# Design review: an antibody Fv against an Undibacterium DUF4936 family protein

The target was a DUF4936 family protein from Undibacterium.

Target sequence: MNCYIYFKASAGKEAEVLQQERLLQNLMRQAYQQSSGLQRRPTEQDGMHTWMEIYHQVTSDFEQRLELAYAQTGLKQLQSGERHMEYFLDVDLCA

Starting Fv, with heavy (HC) and light (LC) chains each numbered sequentially: VH: QVQLQESGPGLVKPSQTLSLTCSFSGFSLSSDSGAVGWIRQPSGKGLEWLAHIFYFDVVQYNPSLKSRLTISKDTSKNQVSLKITSVTAADTAVYFCARSGNNIFIIDSWGQGTLVTVSS VL: DIQMTQSTSSLSASVGDRVTITCRASQSINNALNWYQQKPGKAVKLLIYWASKLQSGVPSRFSGSGSGTDYTLTISSLQQEDFATYFCQQFSNFPWTFGQGTKLEIK

Structure prediction before any mutation:
Amino acid sequence: MNCYIYFKASAGKEAEVLQQERLLQNLMRQAYQQSSGLQRRPTEQDGMHTWMEIYHQVTSDFEQRLELAYAQTGLKQLQSGERHMEYFLDVDLCA
Amino acid sequence: QVQLQESGPGLVKPSQTLSLTCSFSGFSLSSDSGAVGWIRQPSGKGLEWLAHIFYFDVVQYNPSLKSRLTISKDTSKNQVSLKITSVTAADTAVYFCARSGNNIFIIDSWGQGTLVTVSS
Amino acid sequence: DIQMTQSTSSLSASVGDRVTITCRASQSINNALNWYQQKPGKAVKLLIYWASKLQSGVPSRFSGSGSGTDYTLTISSLQQEDFATYFCQQFSNFPWTFGQGTKLEIK
């Protein structure tokens, strides 16, 4: 099970978003052995970047763990609007 | 065995900068997990978290005090320092150094504290 | 900021008593709560983490419970060395905040 989380933030705050995402990544790795990736859309829209956090092989308690780590960061103050969470299964096209 | 020891000036005049040093042993912020931070306790009052610095060089400050605080580490000396600028009588407190270890959300070790008095 | 309130600032008790210390958060903290013991001239000790988990080396007479906004520390049979000040602390949200403390005194 993989989890994809996306949100918008001001393009002018890219350095700050990167700092707080680095904190989040390290909190998740240190406390829960959870690795992550970070991507954003290549271009801004209406002065905003769209960011995506990528977590592979998440567990049943992942949401509680992420919520705690996220609450330790400054990301909520940097975001515009809601933070969206979506789950995907890996599918094998073998047959 | 984890140990932390605070050192500070004892007495500081109003408007000056307060400098504190935490010397620690039994772990390292260069190769270990965790964080070291500062908590203070004014006389007869509760504890107030001030700042933490993580082994991966990210710092966090209490938002109410952020403009006056600077935390830094010297990993070669196993030391963490805190500076508080423009002090007033409200900054009189016992200052504690504290560690979060493998569970970085949990403060698991504290120093004994050092009293700092701000007085003219 | 999440405010942590310990409604009782001081308690008197005797050796052997069962003692309960309470802590209330201004919003739900989902068990992200620690208990600490402070004695004069000594380093503060972690007793309980995640509301109910006993820290290594802490006697089993200490226990924690609660959920949501209301949490308790219980000492099942008070010993002479347990007379101290006890603090709760939340780590659900930044910044971390503490209760004002409950001083446990010998009767």

All structures and binding changes described here were predicted by a model rather than measured.

## 1. HC F54Y

HC F54, in CDR-H2, lay against target L23 and L27. With tyrosine there, the mutant was predicted to far outperform the starting design, and it became the parent. Y54 met the same two leucines, so the aromatic packing survived, but the contacts did not explain the gain.

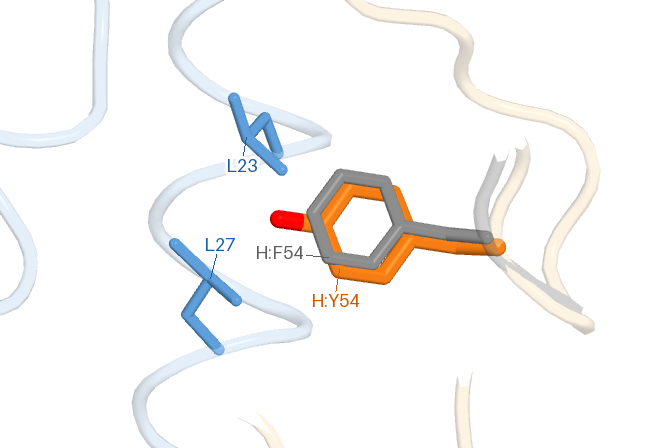
HC F54Y, with the old side chain in gray, the new one in orange, and target L23 and L27 in blue. The close-ups each come from a single predicted structure, whose polar contacts are dashed; the text follows the consensus of the predictions, so the two can differ.

## 2. LC F94I

LC F94, in CDR-L3, packed against target Q72 and shared a backbone hydrogen bond with A71. By the model's reckoning, the isoleucine mutant was a much weaker binder than the parent. I94 still touched Q72 but lost the hydrogen bond, suggesting that in this setting the loop sat differently on the helix.

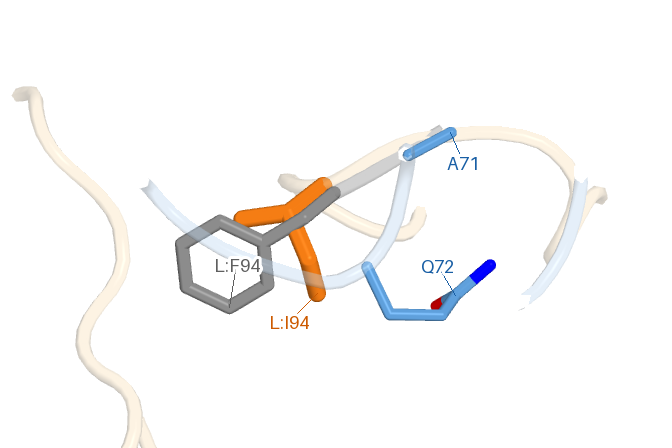
LC F94I beside target A71 and Q72.

## 3. HC D57W, LC S92V and LC N93Y

HC D57 in CDR-H2 grazed target R22. In CDR-L3, the LC S92 backbone hydrogen-bonded to target Q72, and LC N93 brushed A71 and Q72. Introducing the three mutations sharply lowered predicted affinity. The model could not place this mutant reliably. The added bulk may have been hard to accommodate, but no one mutation could be blamed.

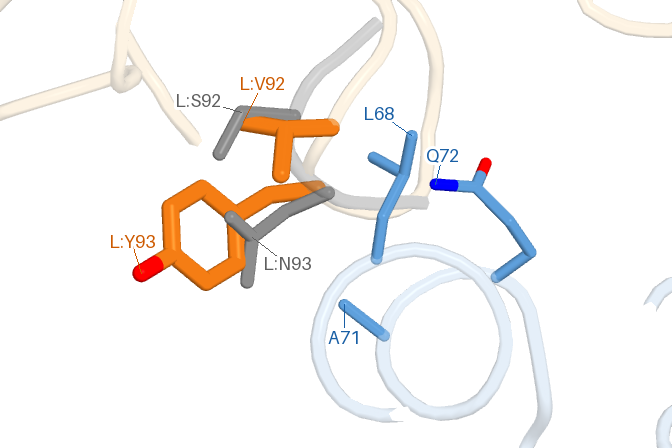
LC S92V and N93Y overlaid on the parent's pose, near target L68, A71 and Q72.

## 4. LC N93R

LC N93 only skimmed target A71 and Q72. Under N93R, predicted affinity went up, and the mutant became the parent. R93 packed against A71, probably because arginine's long aliphatic stem could cover a small nonpolar surface that asparagine hardly reached.

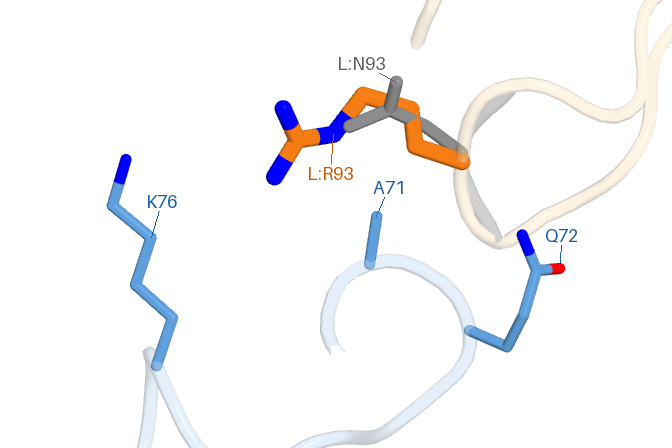
LC N93R with target A71, Q72 and K76.

## 5. LC F94I alongside R93

LC F94, now next to arginine, still contacted target Q72 and the A71 backbone. The computed verdict on F94I was strongly destabilizing for binding. The Q72 contact remained, but the A71 hydrogen bond disappeared, and HC V58 lost its packing against target R22. A loss on the other chain hinted at a shift of the whole Fv.

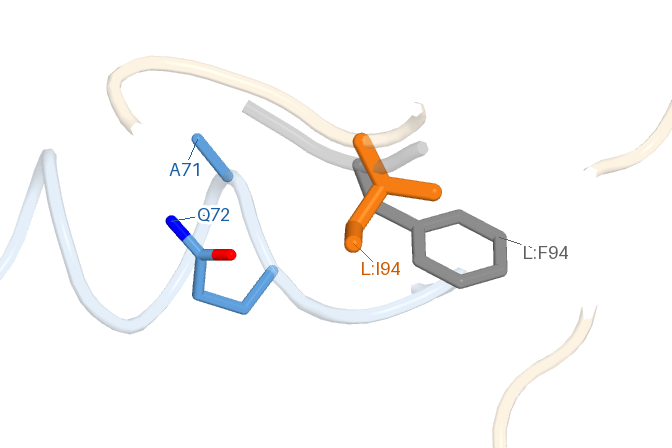
LC F94I near target A71 and Q72.

## 6. HC Y54P, HC Y55V and HC I104L

HC Y54 covered target L23 and L27, HC Y55 packed against and hydrogen-bonded to Q30, and HC I104 in CDR-H3 touched L27 and Q30. Together, the mutations produced far looser predicted binding than the parent's. No dependable complex emerged. Removing two aromatic rings and constraining CDR-H2 with proline were plausible causes, though the effects were not separated.

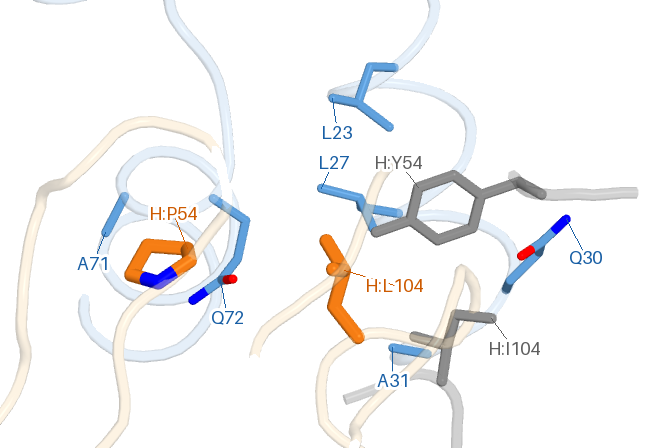
HC I104L and Y54P among target residues including L23, L27 and Q30.

## 7. HC Q60R

HC Q60, in CDR-H2, leaned on target L23 and hydrogen-bonded to the Q72 backbone. Against the arginine mutant, the parent was predicted to be much the better binder. R60 kept both contacts and added T73, so lost contacts were not the explanation. Its extra length or charge may have fitted poorly between the helices.

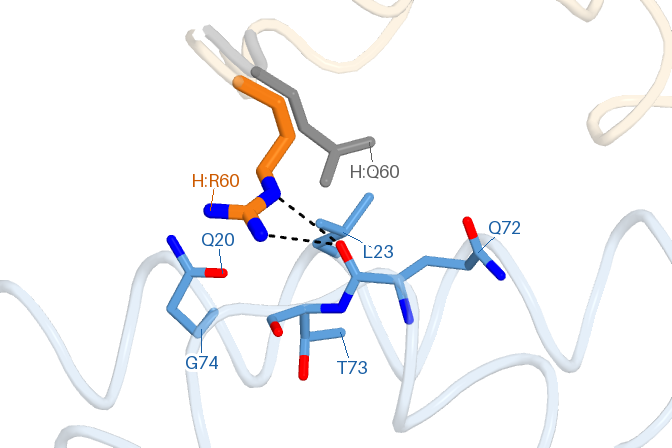
HC Q60R with target Q20, L23, Q72, T73 and G74.

## 8. LC F94L

LC F94 rested on target Q72, with its backbone bonded to A71. The model rated the leucine mutant a far weaker binder than the parent. As with isoleucine on this parent, Q72 packing persisted while the A71 bond and the contact between HC V58 and target R22 vanished. Leucine has no beta branch, so branching alone was unlikely to explain these losses.

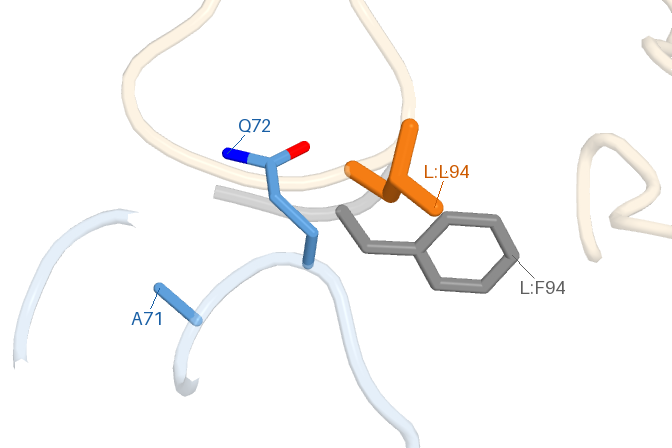
LC F94L beside target A71 and Q72.

## 9. HC Q60N

HC Q60 spanned target L23 and the Q72 backbone. Introducing asparagine lowered predicted affinity. N60 preserved the hydrogen bond but no longer packed against L23, presumably because it was one methylene shorter. Glutamine seemed to offer a balance of reach and neutrality that neither replacement matched.

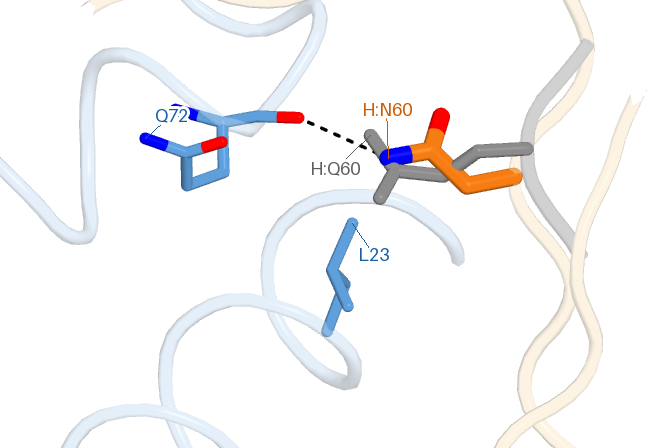
HC Q60N with target L23 and Q72.

## 10. LC F91V

LC F91, in CDR-L3, sat against target L68 and hydrogen-bonded through its backbone to Q72. Under F91V, modelled affinity fell steeply. The mutant's position on the target was uncertain. Valine was probably too short to replace the ring against L68.

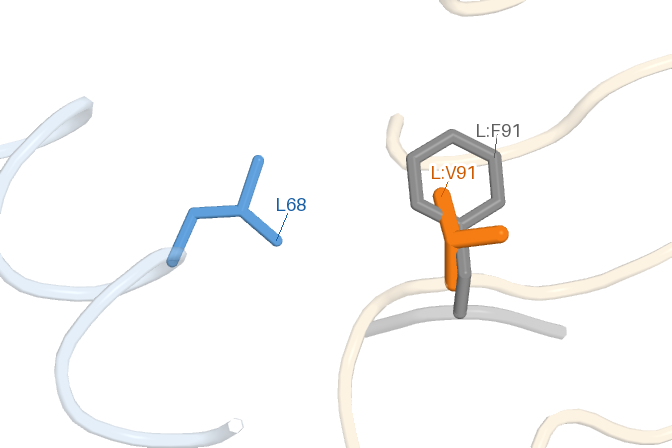
LC F91V next to target L68.

## 11. HC N102K

HC N102, in CDR-H3, made only glancing contact with target Q30. Lysine was predicted to be roughly neutral for binding and was not carried forward. K102 was similarly peripheral, consistent with an edge position where either polar side chain contributed little.

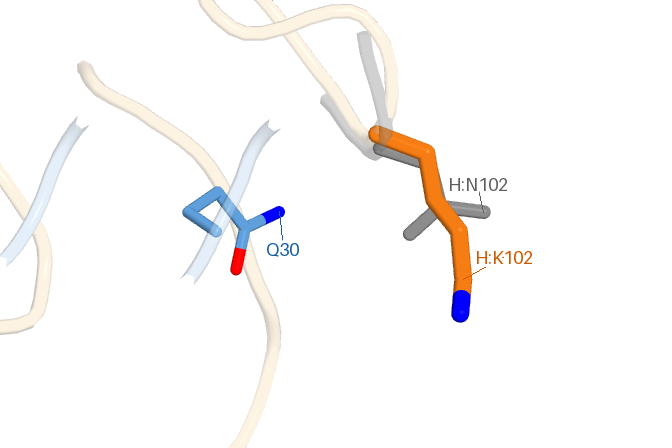
HC N102K near target Q30.

## 12. HC F56D

HC F56, in CDR-H2, lay across target L23 and N26, with a backbone hydrogen bond to R22. Aspartate produced much looser predicted binding than the parent's.

D56 kept the backbone bond and traded the packing for a salt bridge with R22 and a hydrogen bond to N26. Elsewhere, HC Y55 lost its hydrogen bond to target Q30, the HC G34 backbone gained one, and HC I104 reached A31. The new polar contacts, which carry a cost in shedding water, apparently could not compensate for uncovering L23.

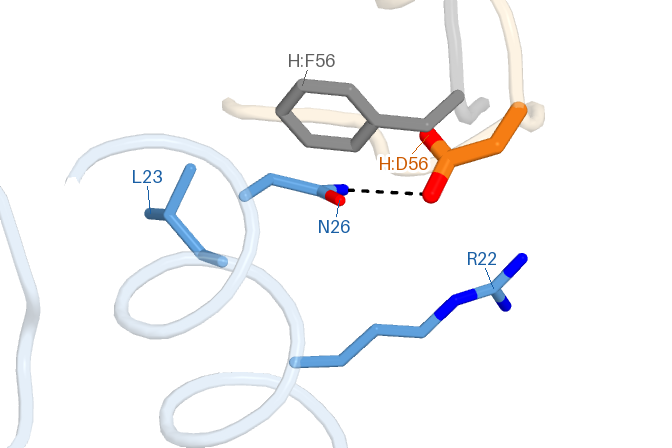
HC F56D with target R22, L23 and N26.

## 13. HC F56L

Leucine replaced the HC F56 ring that covered target L23 and N26. The parent was predicted to bind far better. The model found no convincing arrangement for the mutant, suggesting that hydrophobicity alone was insufficient and that the ring's broad, flat face mattered.

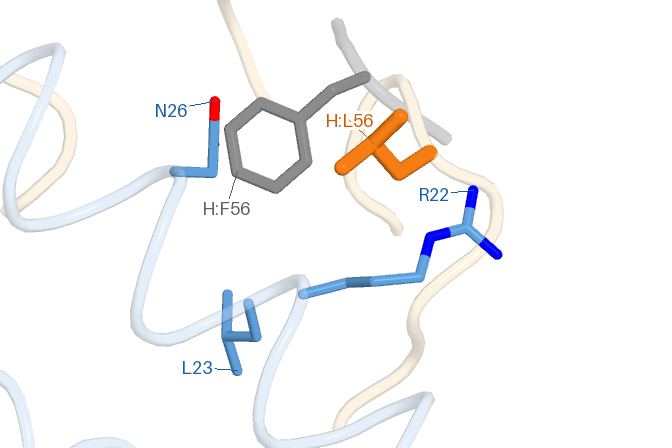
HC F56L beside target R22, L23 and N26.

## 14. HC V58W

HC V58, in CDR-H2, nestled against target R22 and L23. By the model's estimate, the tryptophan mutant was a much weaker binder than the parent. It could not be positioned with confidence, and the likeliest reason was too little room for an indole so close to the helix.

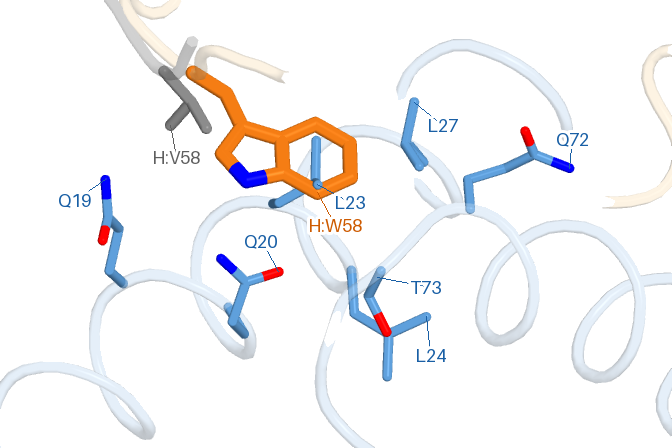
HC V58W overlaid on the parent's pose, among target residues including Q20, L23 and Q72.

## 15. HC G34P, HC V58A and LC F94I

HC G34 in CDR-H1 scarcely reached target Q30, HC V58 touched R22 and L23, and LC F94 engaged Q72 and the A71 backbone. Introducing all three mutations raised predicted affinity, and the mutant became the parent.

P34 packed against Q30, A58 retained only L23, and I94 kept both the Q72 contact and the A71 hydrogen bond. New hydrogen bonds joined the HC S31 backbone to target Q30 and HC Q60 to target Q20, while HC F105 lost its packing on L27.

Because F94I alone had twice fared badly, its effect appeared to depend on the HC changes. A stiffer CDR-H1 or a smaller residue at HC 58 may have let the Fv settle differently, but neither was tested alone.

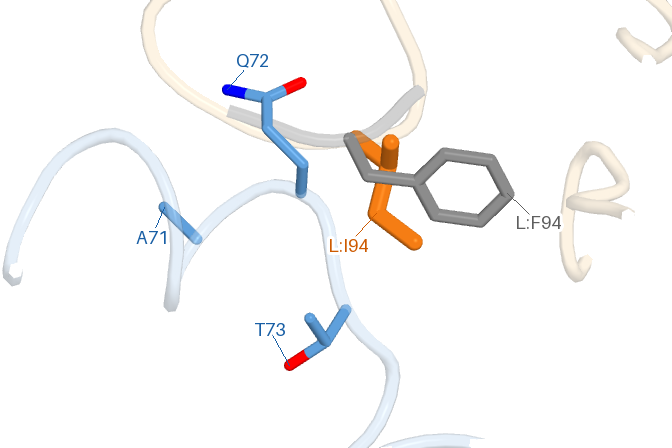
LC F94I with target A71, Q72 and T73.

## 16. HC P34A, HC F56N and LC I94F

HC P34 contacted target Q30, HC F56 covered L23 and N26, and LC I94 engaged A71 and Q72. Under the three mutations, predicted affinity dropped sharply. No reliable bound structure resulted. The earlier HC 56 mutants made loss of that ring the leading suspect, although the other changes could have contributed.

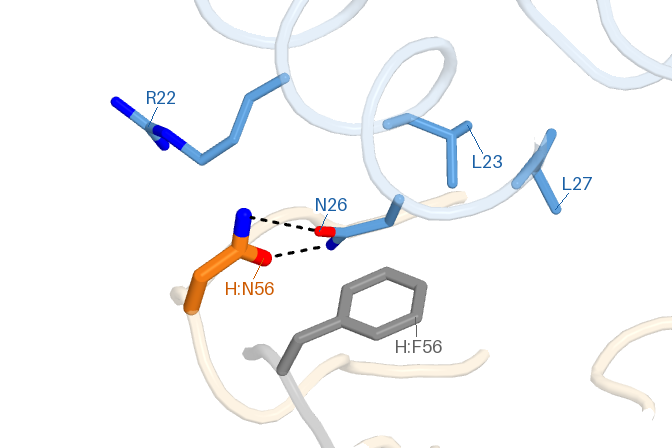
HC F56N near target R22, L23, N26 and L27.

## 17. HC Y55Q

HC Y55, in CDR-H2, hydrogen-bonded to target Q30. The model judged glutamine strongly destabilizing for binding. The mutant's placement was unresolved. Glutamine can also form hydrogen bonds, but it may have lacked the reach and rigidity of tyrosine.

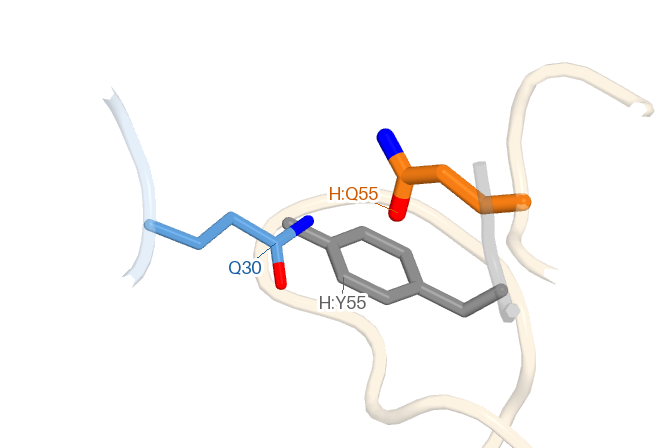
HC Y55Q beside target Q30.

## 18. HC F56S

Serine replaced HC F56, which rested on target L23 and N26. Compared with the parent, this produced far looser computed binding. The model gave no trustworthy complex, and a small polar side chain would probably have left L23 poorly covered.

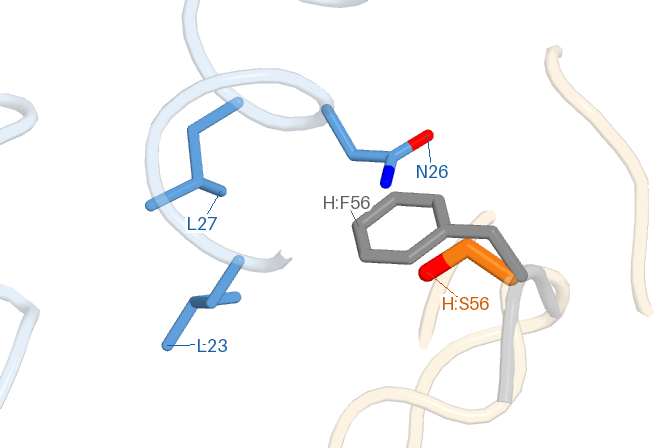
HC F56S overlaid on the parent's pose, with target L23, N26 and L27.

## The best design and what the target favored

Mutant 15 was the best overall, carrying HC G34P, F54Y and V58A with LC N93R and F94I. It was predicted to bind far better than the starting design, through a confidently modelled interface.

Final sequence: VH: QVQLQESGPGLVKPSQTLSLTCSFSGFSLSSDSPAVGWIRQPSGKGLEWLAHIYYFDAVQYNPSLKSRLTISKDTSKNQVSLKITSVTAADTAVYFCARSGNNIFIIDSWGQGTLVTVSS VL: DIQMTQSTSSLSASVGDRVTITCRASQSINNALNWYQQKPGKAVKLLIYWASKLQSGVPSRFSGSGSGTDYTLTISSLQQEDFATYFCQQFSRIPWTFGQGTKLEIK

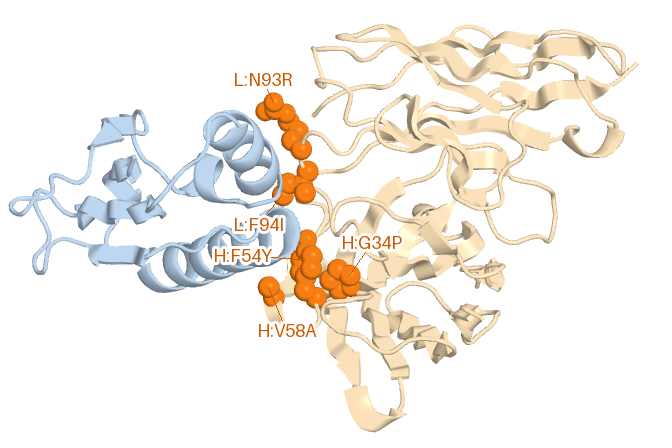
The final complex, with the target in pale blue, the binder in pale orange, and side chains that differ from the start as orange spheres.

Along the target helix bearing L23, N26, L27 and Q30, the predictions favored aromatic CDR-H2 residues: tyrosine at HC 54 and 55 and phenylalanine at HC 56. HC P34 and I104 added nonpolar packing. HC 58 appeared to need a small side chain, while glutamine suited HC 60, linking target Q20 to the Q72 backbone.

Around target L68, A71 and Q72, the predictions favored phenylalanine at LC 91, arginine at LC 93 and intact CDR-L3 backbone hydrogen bonds. HC F105, LC W50 and LC W96 also contacted this region but were never varied. Isoleucine at LC 94 was tolerated only alongside HC P34 and A58, where the A71 bond survived.

The predictions argued against removing the rings at HC 55, HC 56 or LC 91, placing a bulky residue at HC 58, and exchanging HC Q60 for a shorter or positively charged side chain. Even a new salt bridge did not make up for lost aromatic packing on target L23.